# Nanobody variants against the restriction enzyme HgiCI

The nanobody covers a surface of HgiCI where a largely hydrophobic patch of helices meets a histidine-bearing loop, a glutamate and the edge of a β-strand. HgiCI is a type II restriction enzyme from Herpetosiphon aurantiacus. The binder's CDR3 loop lies over the helices, CDR2 runs along the strand, and CDR1 sits between them. All structures and binding outcomes here are computed predictions, untested by experiment.

Target sequence: MNYQRSFEDLEFNAIKWWPQELSATVAEASVLPILISSQDLFISILKLSGTHPEQIFDVINAAQISANLFLKHLVVLADYGGEMIKRLGKEFQEIFPRMDSTLEYYMNYTFKGEQYTYIFKKLPIKGLDNSKLAIDGKAIIEIKPLSDLYRDMIMILLYGSTTEQFNLAGLEKCEIGTILGKNEIIYTYITQKYLYVSRITNGANTNSLGQIAQTYVCDILSKYLPNDYSVTRNGKILLSDLNSQDSTKTSFDILVEFADKKVGIEVSFQVTTNSTIERKAGQARDRQNRMHAHYYWIAYVIDGAGNFERSGAVRAICRYSDCTVAYSESEIAVLAAFIQEKFNA

Starting nanobody: QVQLVESGGALVQPGGSLRLSCAASGFTFSSYWMQWYRQAPGKEREWVAAISSSGASLNYEDSVKGRFTISRDDARNTVYLQMNSLKPEDTAVYYCAAERWTFKVTYRSGNSEQTYYDHWGQGTQVTVSS

Backbone model:
């Protein structure tokens, strides 16, 4: 069995995004994984919605995506966060004109070169915020129907940049309506935007997501490994002191032990690019040499779209790793097979 | 048994007003975009105005903007065209049209389908003449 993989083989087997079974746990720490897991559905909706400016609502209903989840996709892609939503709510009556006869507010917008007038059905409302839209935290998993409020918000986030008031309340960011039905650019636009935005939002929750990723790997390893193997998070090993150093132990994200045999496992799941993978890559040769000097092994679990943007670092890890796998359950089963092979030899 | 029946067409003087009505039956009116088209003698049929199924989006041909207003009453299954400041070039047979798309969306792929439906009325004559 080939445990030493090329970058290309590792990326081919990568899930790049959070496993589906973790979606509820990760929703407590970040909304990003649930957005990524629904990304293909979101892209399909945009591809089908290029004929008429409100056609998207029929497609949303046919796709059976919750309105709040769909709105959150737009909010994230436009970088139209909670401060901008509150500002939109406070300034609504100053931004949008009002019909004298009906007291209804309206927005003139453009779709594929044609000017339309959209009459708001629910806005303005008092105290517009992320909480009323159910787009933060655990609320994102609640199933909200496509109400008049959601329709109004979606229209603003799609077409706001095409209004005469585009320079007010961040409406210039509301441009997604301009790509509806443009199949050749939608996928690239959306995936590039999610990589960029995930770097911003993931920084706020990095420690929590790292612990979730380690627990996931440990749970799957324990499923495939014999019960008498020890699987511990944040394990430490005392390695050689040939250089007159102190008794400082070497840390691993996961440590698997049986009798005198050990495998140290490093885990990295980064949907955004950061320097963490480069730091692990810089240490990989030295850590492997130190482990081999004690007849131990070192393995890596590497995934996440951001890590694969750092191909040089991932190639170095693959080169100086005894086993490198991605995050899918079938991939972690390969790691379990590697450990059993080494422990039974 | 799908029907669209226009009414309200008449002879009017320049500068006058008319209100056209289109009564719909045999389909779910609230799911359809409603439109007005017109055809003058010897000319191609041209689009005049549209209102979305929700009633929230309105669109007009440039020559009628500010003079014509499209509206809908879903309780009566009726779409209206209020025509003000009528000109001799507005003389035409006015047609009501309904259109709808339905969708089959595949959750994990872009291999989705759409189906288009349209329905047309028989038209009502509007004549603007001194």
């Amino acid at each position: 069995m080939n445990y030493q993989r090329s970058f290309e083989d590792l990326e081919f087997n990568a899930i790049k995004w959070w496993p589906q079974e973790l979606s509820a746990t990760v929703a407590e720490a970040s909304v990003l994984p649930i957005l990524i897991s629904s990304q293909d559905l979101f892209i399909s909706i945009l591809k089908l919605s290029g004929t008429h400016p409100e056609q998207i609502f029929d497609v949303i209903n046919a796709a059976q995506i919750s309105a709040n989840l769909f709105l959150k996709h737009l909010v994230v892609l436009a970088d139209y966060g909670g401060e901008m939503i509150k500002r939109l709510g406070k300034e609504f009556q100053e931004i949008f004109p009002r019909m004298d006869s009906t007291l209804e507010y309206y927005m003139n917008y453009t779709f594929k070169g044609e000017q339309y007038t959209y009459i708001f059905k629910k806005l303005p409302i008092k105290g517009l915020d992320n909480s009323k839209l159910a787009i933060d935290g655990k609320a994102i998993i609640e199933i909200k129907p496509l109400s008049d409020l959601y329709r109004d918000m979606i229209m603003i986030l799609l077409y706001g940049s095409t209004t005469e008031q585009f320079n007010l309340a961040g409406l210039e960011k509301c441009e997604i309506g301009t790509i509806l039905g443009k199949n050749e650019i939608i996928y690239t636009y959306i995936t590039q935007k999610y990589l960029y935005v995930s770097r911003i939002t993931n920084g706020a929750n990095t420690n929590s997501l790292g612990q979730i990723a380690q627990t996931y790997v440990c749970d799957i390893l324990s499923k495939y490994l014999p019960n008498d193997y020890s699987v511990t998070r944040n394990g430490k090993i005392l390695l050689s002191d040939l250089n007159s150093q102190d008794s400082t132990k070497t840390s691993f994200d996961i440590l698997v032990e049986f009798a005198d045999k050990k495998v140290g496992i490093e885990v990295s799941f980064q949907v955004t690019t950061n320097s963490t993978i480069e730091r692990k890559a810089g240490q990989a040769r030295d850590r492997q040499n130190r482990m081999h000097a004690h007849y131990y092994w070192i393995a890596y679990v590497i995934d996440g779209a951001g890590n694969f943007e750092r191909s040089g670092a991932v190639r170095a890890i693959c080169r100086y790793s005894d086993c490198t796998v991605a995050y899918s359950e079938s991939e972690i089963a390969v790691l379990a097979a590697f450990i059993q092979e080494k422990f039974n030899a | 048994q799908v029907q669209l029946v226009e009414s309200g067409g008449a002879l009017v003087q320049p500068g006058g007003s008319l209100r056209l009505s289109c009564a719909a039956s045999g389909f779910t009116f609230s799911s359809y975009w409603m439109q007005w088209y017109r055809q003058a003698p010897g000319k191609e049929r041209e689009w005049v105005a549209a209102i979305s199924s929700s009633g929230a989006s309105l669109n007009y041909e440039d020559s009628v903007k500010g003079r014509f207003t499209i509206s809908r009453d879903d309780a009566r299954n009726t779409v209206y065209l209020q025509m003000n400041s009528l000109k001799p070039e507005d003389t035409a047979v006015y047609y009501c049209a309904a259109e709808r798309w339905t969708f089959k969306v595949t959750y994990r792929s872009g291999n989705s389908e759409q189906t288009y439906y349209d329905h047309w009325g028989q038209g009502t004559q509007v004549t603007v003449s001194s």

Residues are numbered sequentially along each chain, not by an antibody scheme. Each trial mutates the baseline, the best design so far.

Trial 1. Asn59Ser/Phe103Ser shortens two side chains. In CDR2, Asn59 hydrogen-bonds to the backbone of target Gln115 and rests against Tyr116; in CDR3, Phe103 covers target Leu48, Gln55, Asp58 and Val59. The variant is predicted to bind far more weakly and is dropped. No reliable pose emerges. Losing the ring's broad contact is a plausible cause, but the two mutations are not tested separately.

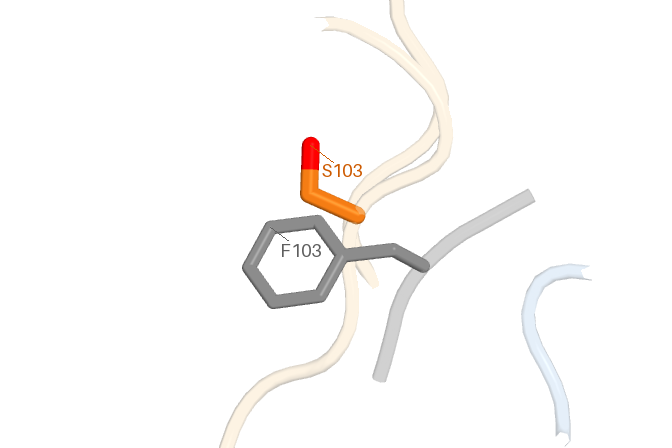
Phe103Ser, with the old side chain gray and the new one orange; target residues, blue in these close-ups, are too distant to draw here. Throughout, dashed lines are the polar contacts of just the one model drawn; the text counts only contacts that most of the models share.

Trial 2. Gln35Arg/Tyr107Ser changes a CDR1 residue with no consistent target contact and a CDR3 residue lying against target Leu41. This pair is predicted to bind more tightly and becomes the baseline. Ser107 still touches Leu41, and Arg35 has no settled partner. Binder Val105 gains contact with target Leu48, while binder Ser54 loses a backbone hydrogen bond to target Lys121. CDR3 may seat better, though neither mutation can be credited alone.

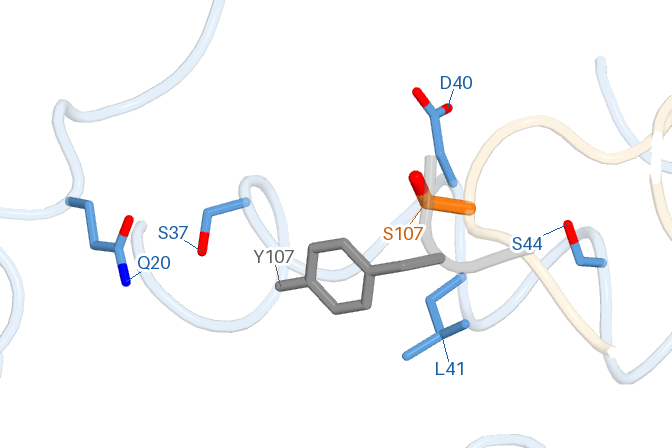
Tyr107Ser, with target Ser37, Asp40, Leu41 and Ser44.

Trial 3. Val105Ala trims the CDR3 side chain that nestles against target Leu48, Ala62 and Ala63. The result is predicted to bind much more weakly, so valine stays. The binder cannot be placed with confidence, which suggests that alanine is too small to fill this hydrophobic patch.

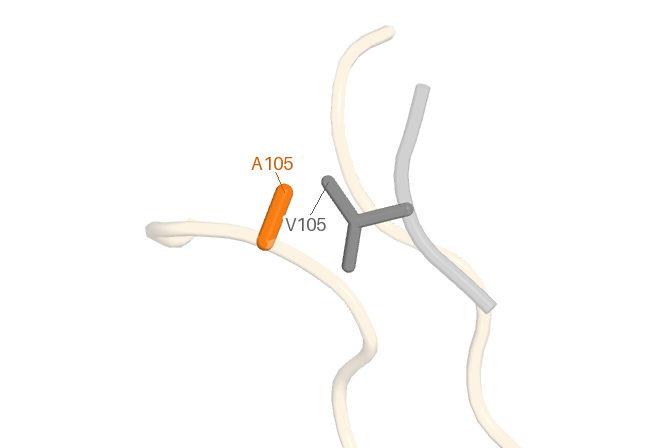
Val105Ala, with no target residue near enough to draw.

Trial 4. Ser107Met lengthens the side chain touching target Leu41. Predicted binding is essentially unchanged, and the baseline keeps serine. Methionine touches the same leucine. Binder Ser54 regains its backbone bond to target Lys121, while binder Trp101 loses contact with target His52. The extra hydrophobic bulk finds no new partner and seems to add little.

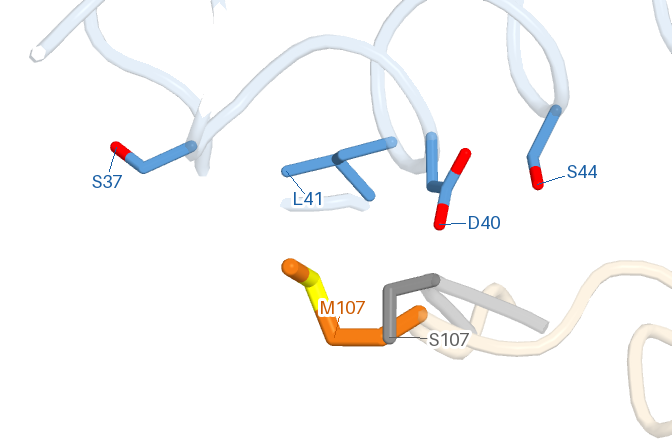
Ser107Met beside target Ser37, Asp40, Leu41 and Ser44.

Trial 5. Val105Asn puts an amide where valine meets target Leu48, Ala62 and Ala63. Predicted to bind far more weakly, this variant is set aside. It yields no dependable pose. Asparagine is close to valine in size, so the likely problem is polarity: these target side chains offer no hydrogen bonds to replace those it makes with water.

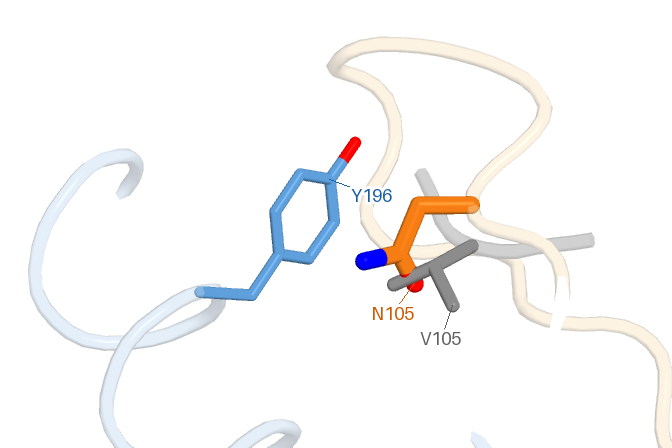
Val105Asn, with the old binder overlaid on the new pose and target Tyr196 drawn.

Trial 6. Arg108Asp reverses the charge of a CDR3 residue that only grazes target Ser44. The design is predicted to bind more tightly, and Asp108 joins the baseline. Aspartate makes equally little contact, but neighboring binder Ser107 gains a backbone hydrogen bond to Ser44. The residue's own contacts do not explain the gain; altered loop shape or electrostatics may be responsible.

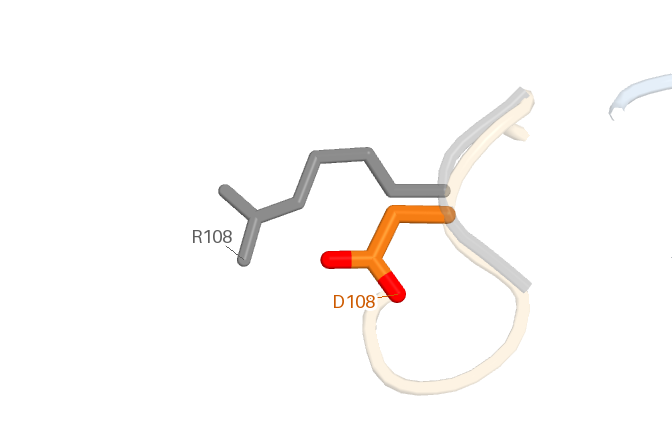
Arg108Asp, with no target residue within drawing range.

Trial 7. Val105Asn returns, now alongside Asp108, again replacing the valine that contacts target Leu48, Ala62 and Ala63. Once more the variant is predicted to bind far more weakly, and the baseline stands. Asn105 makes no lasting contact. Binder Phe103 leaves target Gln55 and Asp58 and picks up Ala62, while binder Gln114 hydrogen-bonds to target Thr51 and Gln55. The new bonds apparently cannot replace a hydrophobic anchor.

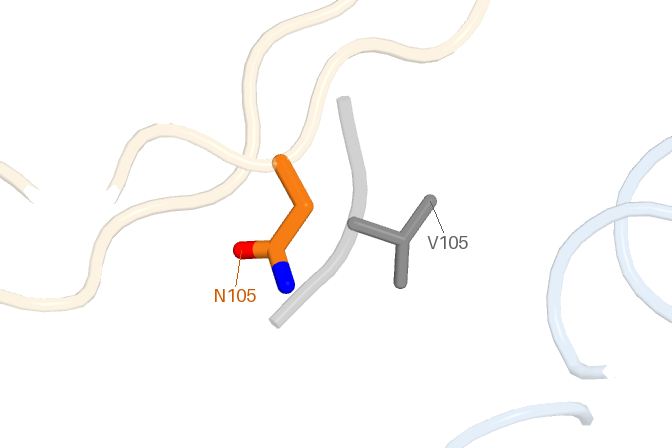
Val105Asn, with no target residue close enough to show.

Trial 8. Ala56Gly/Asp108Leu alters CDR2 and CDR3. Ala56 leans on target Tyr118 and pairs backbone to backbone with target Ile119, while Asp108 skims target Ser44. The combination is predicted to bind much more weakly and is discarded. Gly56 keeps the backbone bond but loses Tyr118, and binder Ser52 no longer presses against target Glu54. Leu108 reaches target Thr232 and Arg233, and nearby CDR3 residues gain contacts with target Lys47, Asp219 and Thr232. Glycine may loosen CDR2, leucine may draw CDR3 aside, or both.

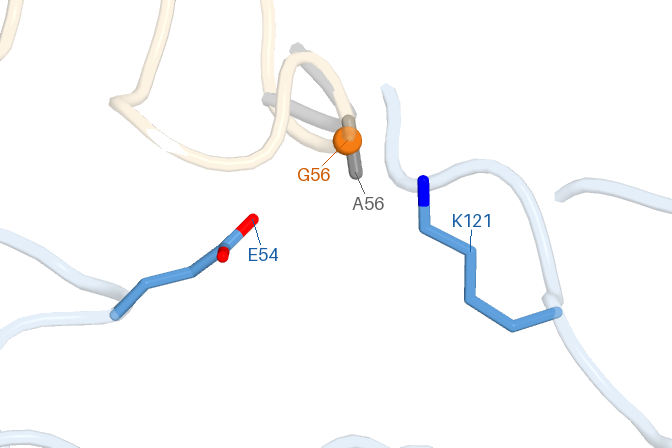
Ala56Gly, with the old binder overlaid on the new pose, near target Glu54 and Lys121.

Trial 9. Ala56Arg places a long, charged side chain where alanine meets target Tyr118 and Ile119. With it, the nanobody is predicted to bind far more weakly, so the baseline is unchanged. There is no trustworthy pose to inspect. Arginine may crowd the strand pairing or be repelled by nearby target Lys121.

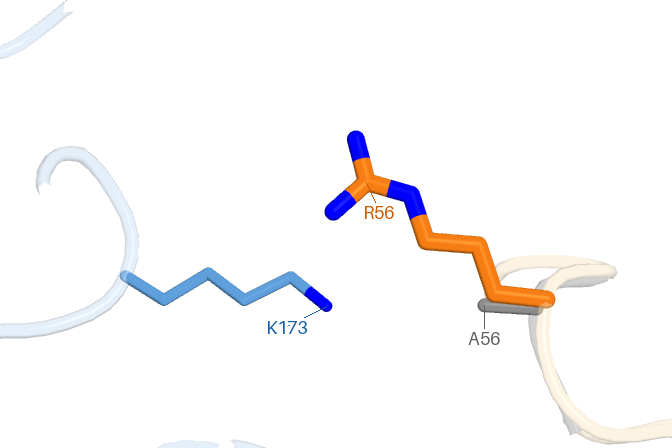
Ala56Arg, with the old binder overlaid on the new pose and target Lys173 drawn.

Trial 10. Ala56Ser/Asn59Thr changes two residues along the target strand, the first touching target Tyr118 and Ile119, the second Gln115 and Tyr116. The pair is predicted to bind slightly more tightly, and both mutations are carried forward. Ser56 retains alanine's contacts and adds a hydrogen bond to the Ile119 backbone, while Thr59 reproduces asparagine's contacts. The added bond could explain the small gain, but threonine may also contribute.

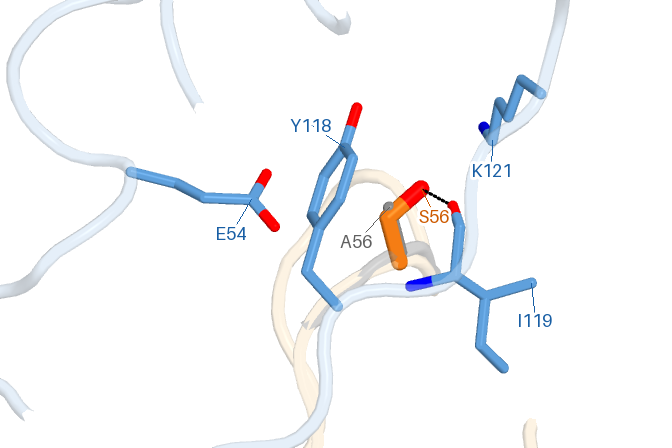
Ala56Ser among target Glu54, Tyr118, Ile119 and Lys121.

Trial 11. Val105Phe enlarges the side chain facing target Leu48, Ala62 and Ala63. The variant is predicted to bind about as tightly as the baseline, which retains valine. The ring keeps those partners and also reaches target Leu41 and Val59, and binder Trp33 gains contact with target Glu54. However, binder Thr106, Ser107 and Ser109 lose their backbone hydrogen bonds to target Ser44. Wider packing and lost bonds appear to cancel.

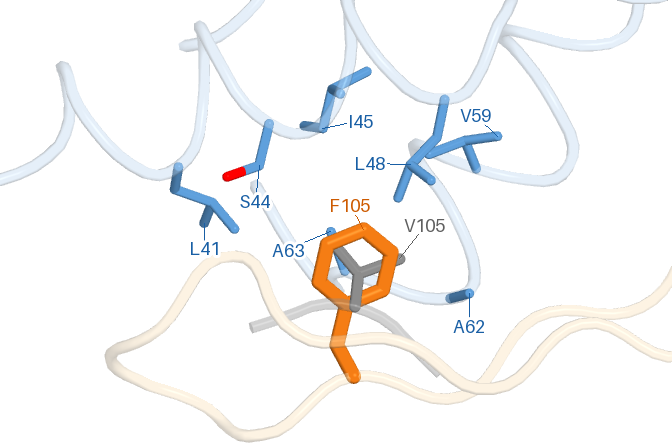
Val105Phe among target Leu41, Ser44, Ile45, Leu48, Val59, Ala62 and Ala63.

Trial 12. Ser54Asp replaces a CDR2 serine that hydrogen-bonds to target Glu54 and, through its backbone, to target Lys121. This mutant is predicted to bind far more weakly and is not kept. Its placement on the target is uncertain. Most likely, exchanging a hydrogen-bond donor for a negative charge turns attraction to the glutamate into repulsion.

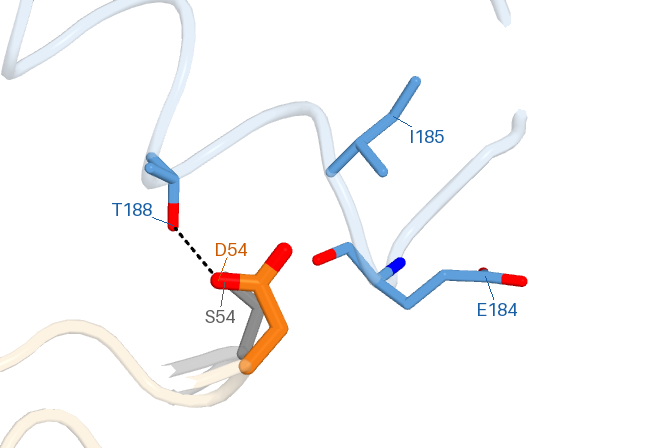
Ser54Asp, with the old binder overlaid on the new pose, near target Glu184, Ile185 and Thr188.

Trial 13. Ser56Ala/Trp101Tyr removes the hydroxyl bonded to target Ile119 and shrinks the CDR3 ring lying on target Thr51 and His52. The baseline holds, as the variant is predicted to bind much more weakly. No convincing pose is found. Earlier baselines tolerate Ala56, so suspicion falls on Tyr101, although that mutation is not tested alone.

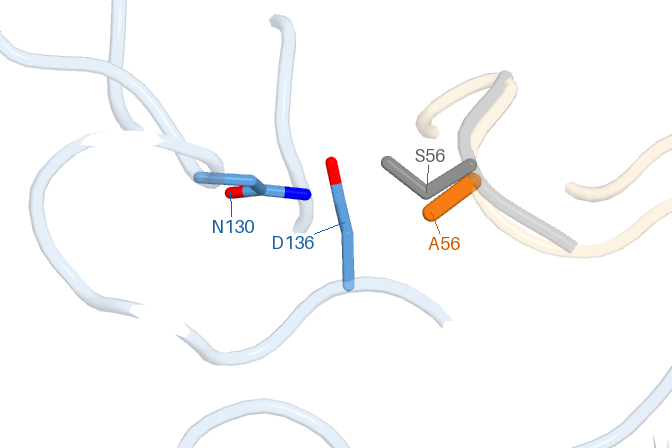
Ser56Ala, with the old binder overlaid on the new pose, near target Asn130 and Asp136.

Trial 14. Trp101Gln/Ser112Ile replaces the tryptophan on target Thr51 and His52, and a CDR3 serine touching target Leu48. Together they give a design predicted to bind far more weakly, and neither is kept. Gln101 holds Thr51 and hydrogen-bonds to target Gln55 but loses His52, against which binder Glu99 now rests. Ile112 still touches Leu48, while binder Val105 loses target Leu48, Ala62 and Ala63. Either the missing indole or crowding by isoleucine could dislodge the valine.

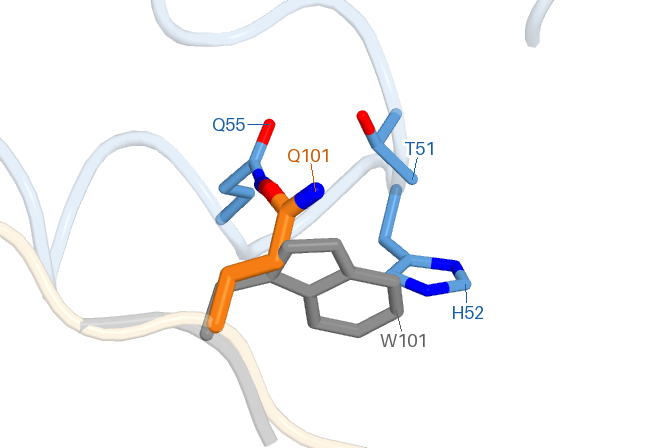
Trp101Gln beside target Thr51, His52 and Gln55.

The best design overall comes from trial 10. It carries Gln35Arg/Ala56Ser/Asn59Thr/Tyr107Ser/Arg108Asp and is predicted to bind far more tightly than the start, with a confidently modelled interface.

Final nanobody: QVQLVESGGALVQPGGSLRLSCAASGFTFSSYWMRWYRQAPGKEREWVAAISSSGSSLTYEDSVKGRFTISRDDARNTVYLQMNSLKPEDTAVYYCAAERWTFKVTSDSGNSEQTYYDHWGQGTQVTVSS

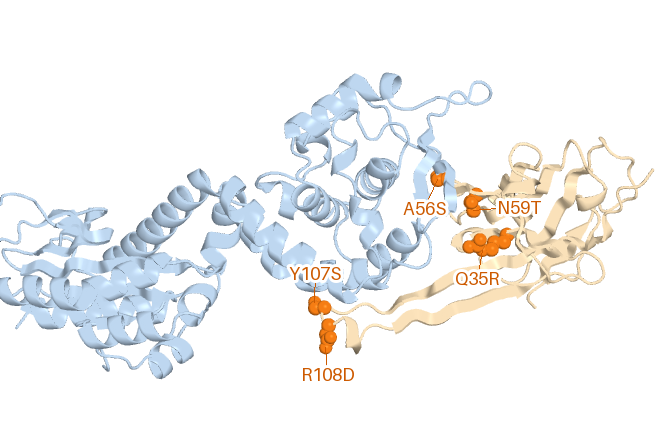
The final complex, with the target pale blue, the binder pale orange and side chains that differ from the start as orange spheres.

Over the target's helices, the predictions favor hydrophobic CDR3 side chains. Binder position 105 is the clearest case: valine or phenylalanine suits the patch around target Leu48, whereas alanine and asparagine do not. Binder Trp101 and Phe103 also seem worth keeping, though the evidence comes from paired mutations. Further along the loop, serine suffices at 107, aspartate is preferred to arginine at 108, and the surrounding backbone bonds to target Ser44.

Along the strand, the predictions favor small, uncharged CDR2 residues that can hydrogen-bond. Binder Ser52, Ser54 and Ser57 engage target Glu54, while binder Ser56, Thr59 and the Leu58 backbone bond to the target's main chain. Between the two patches, binder Trp33 and Arg35 meet target His52 in the final model. The changes to avoid in the binder are an acid at 54, arginine at 56, an undersized or polar residue at 105 and, less certainly, smaller replacements for the rings at 101 and 103.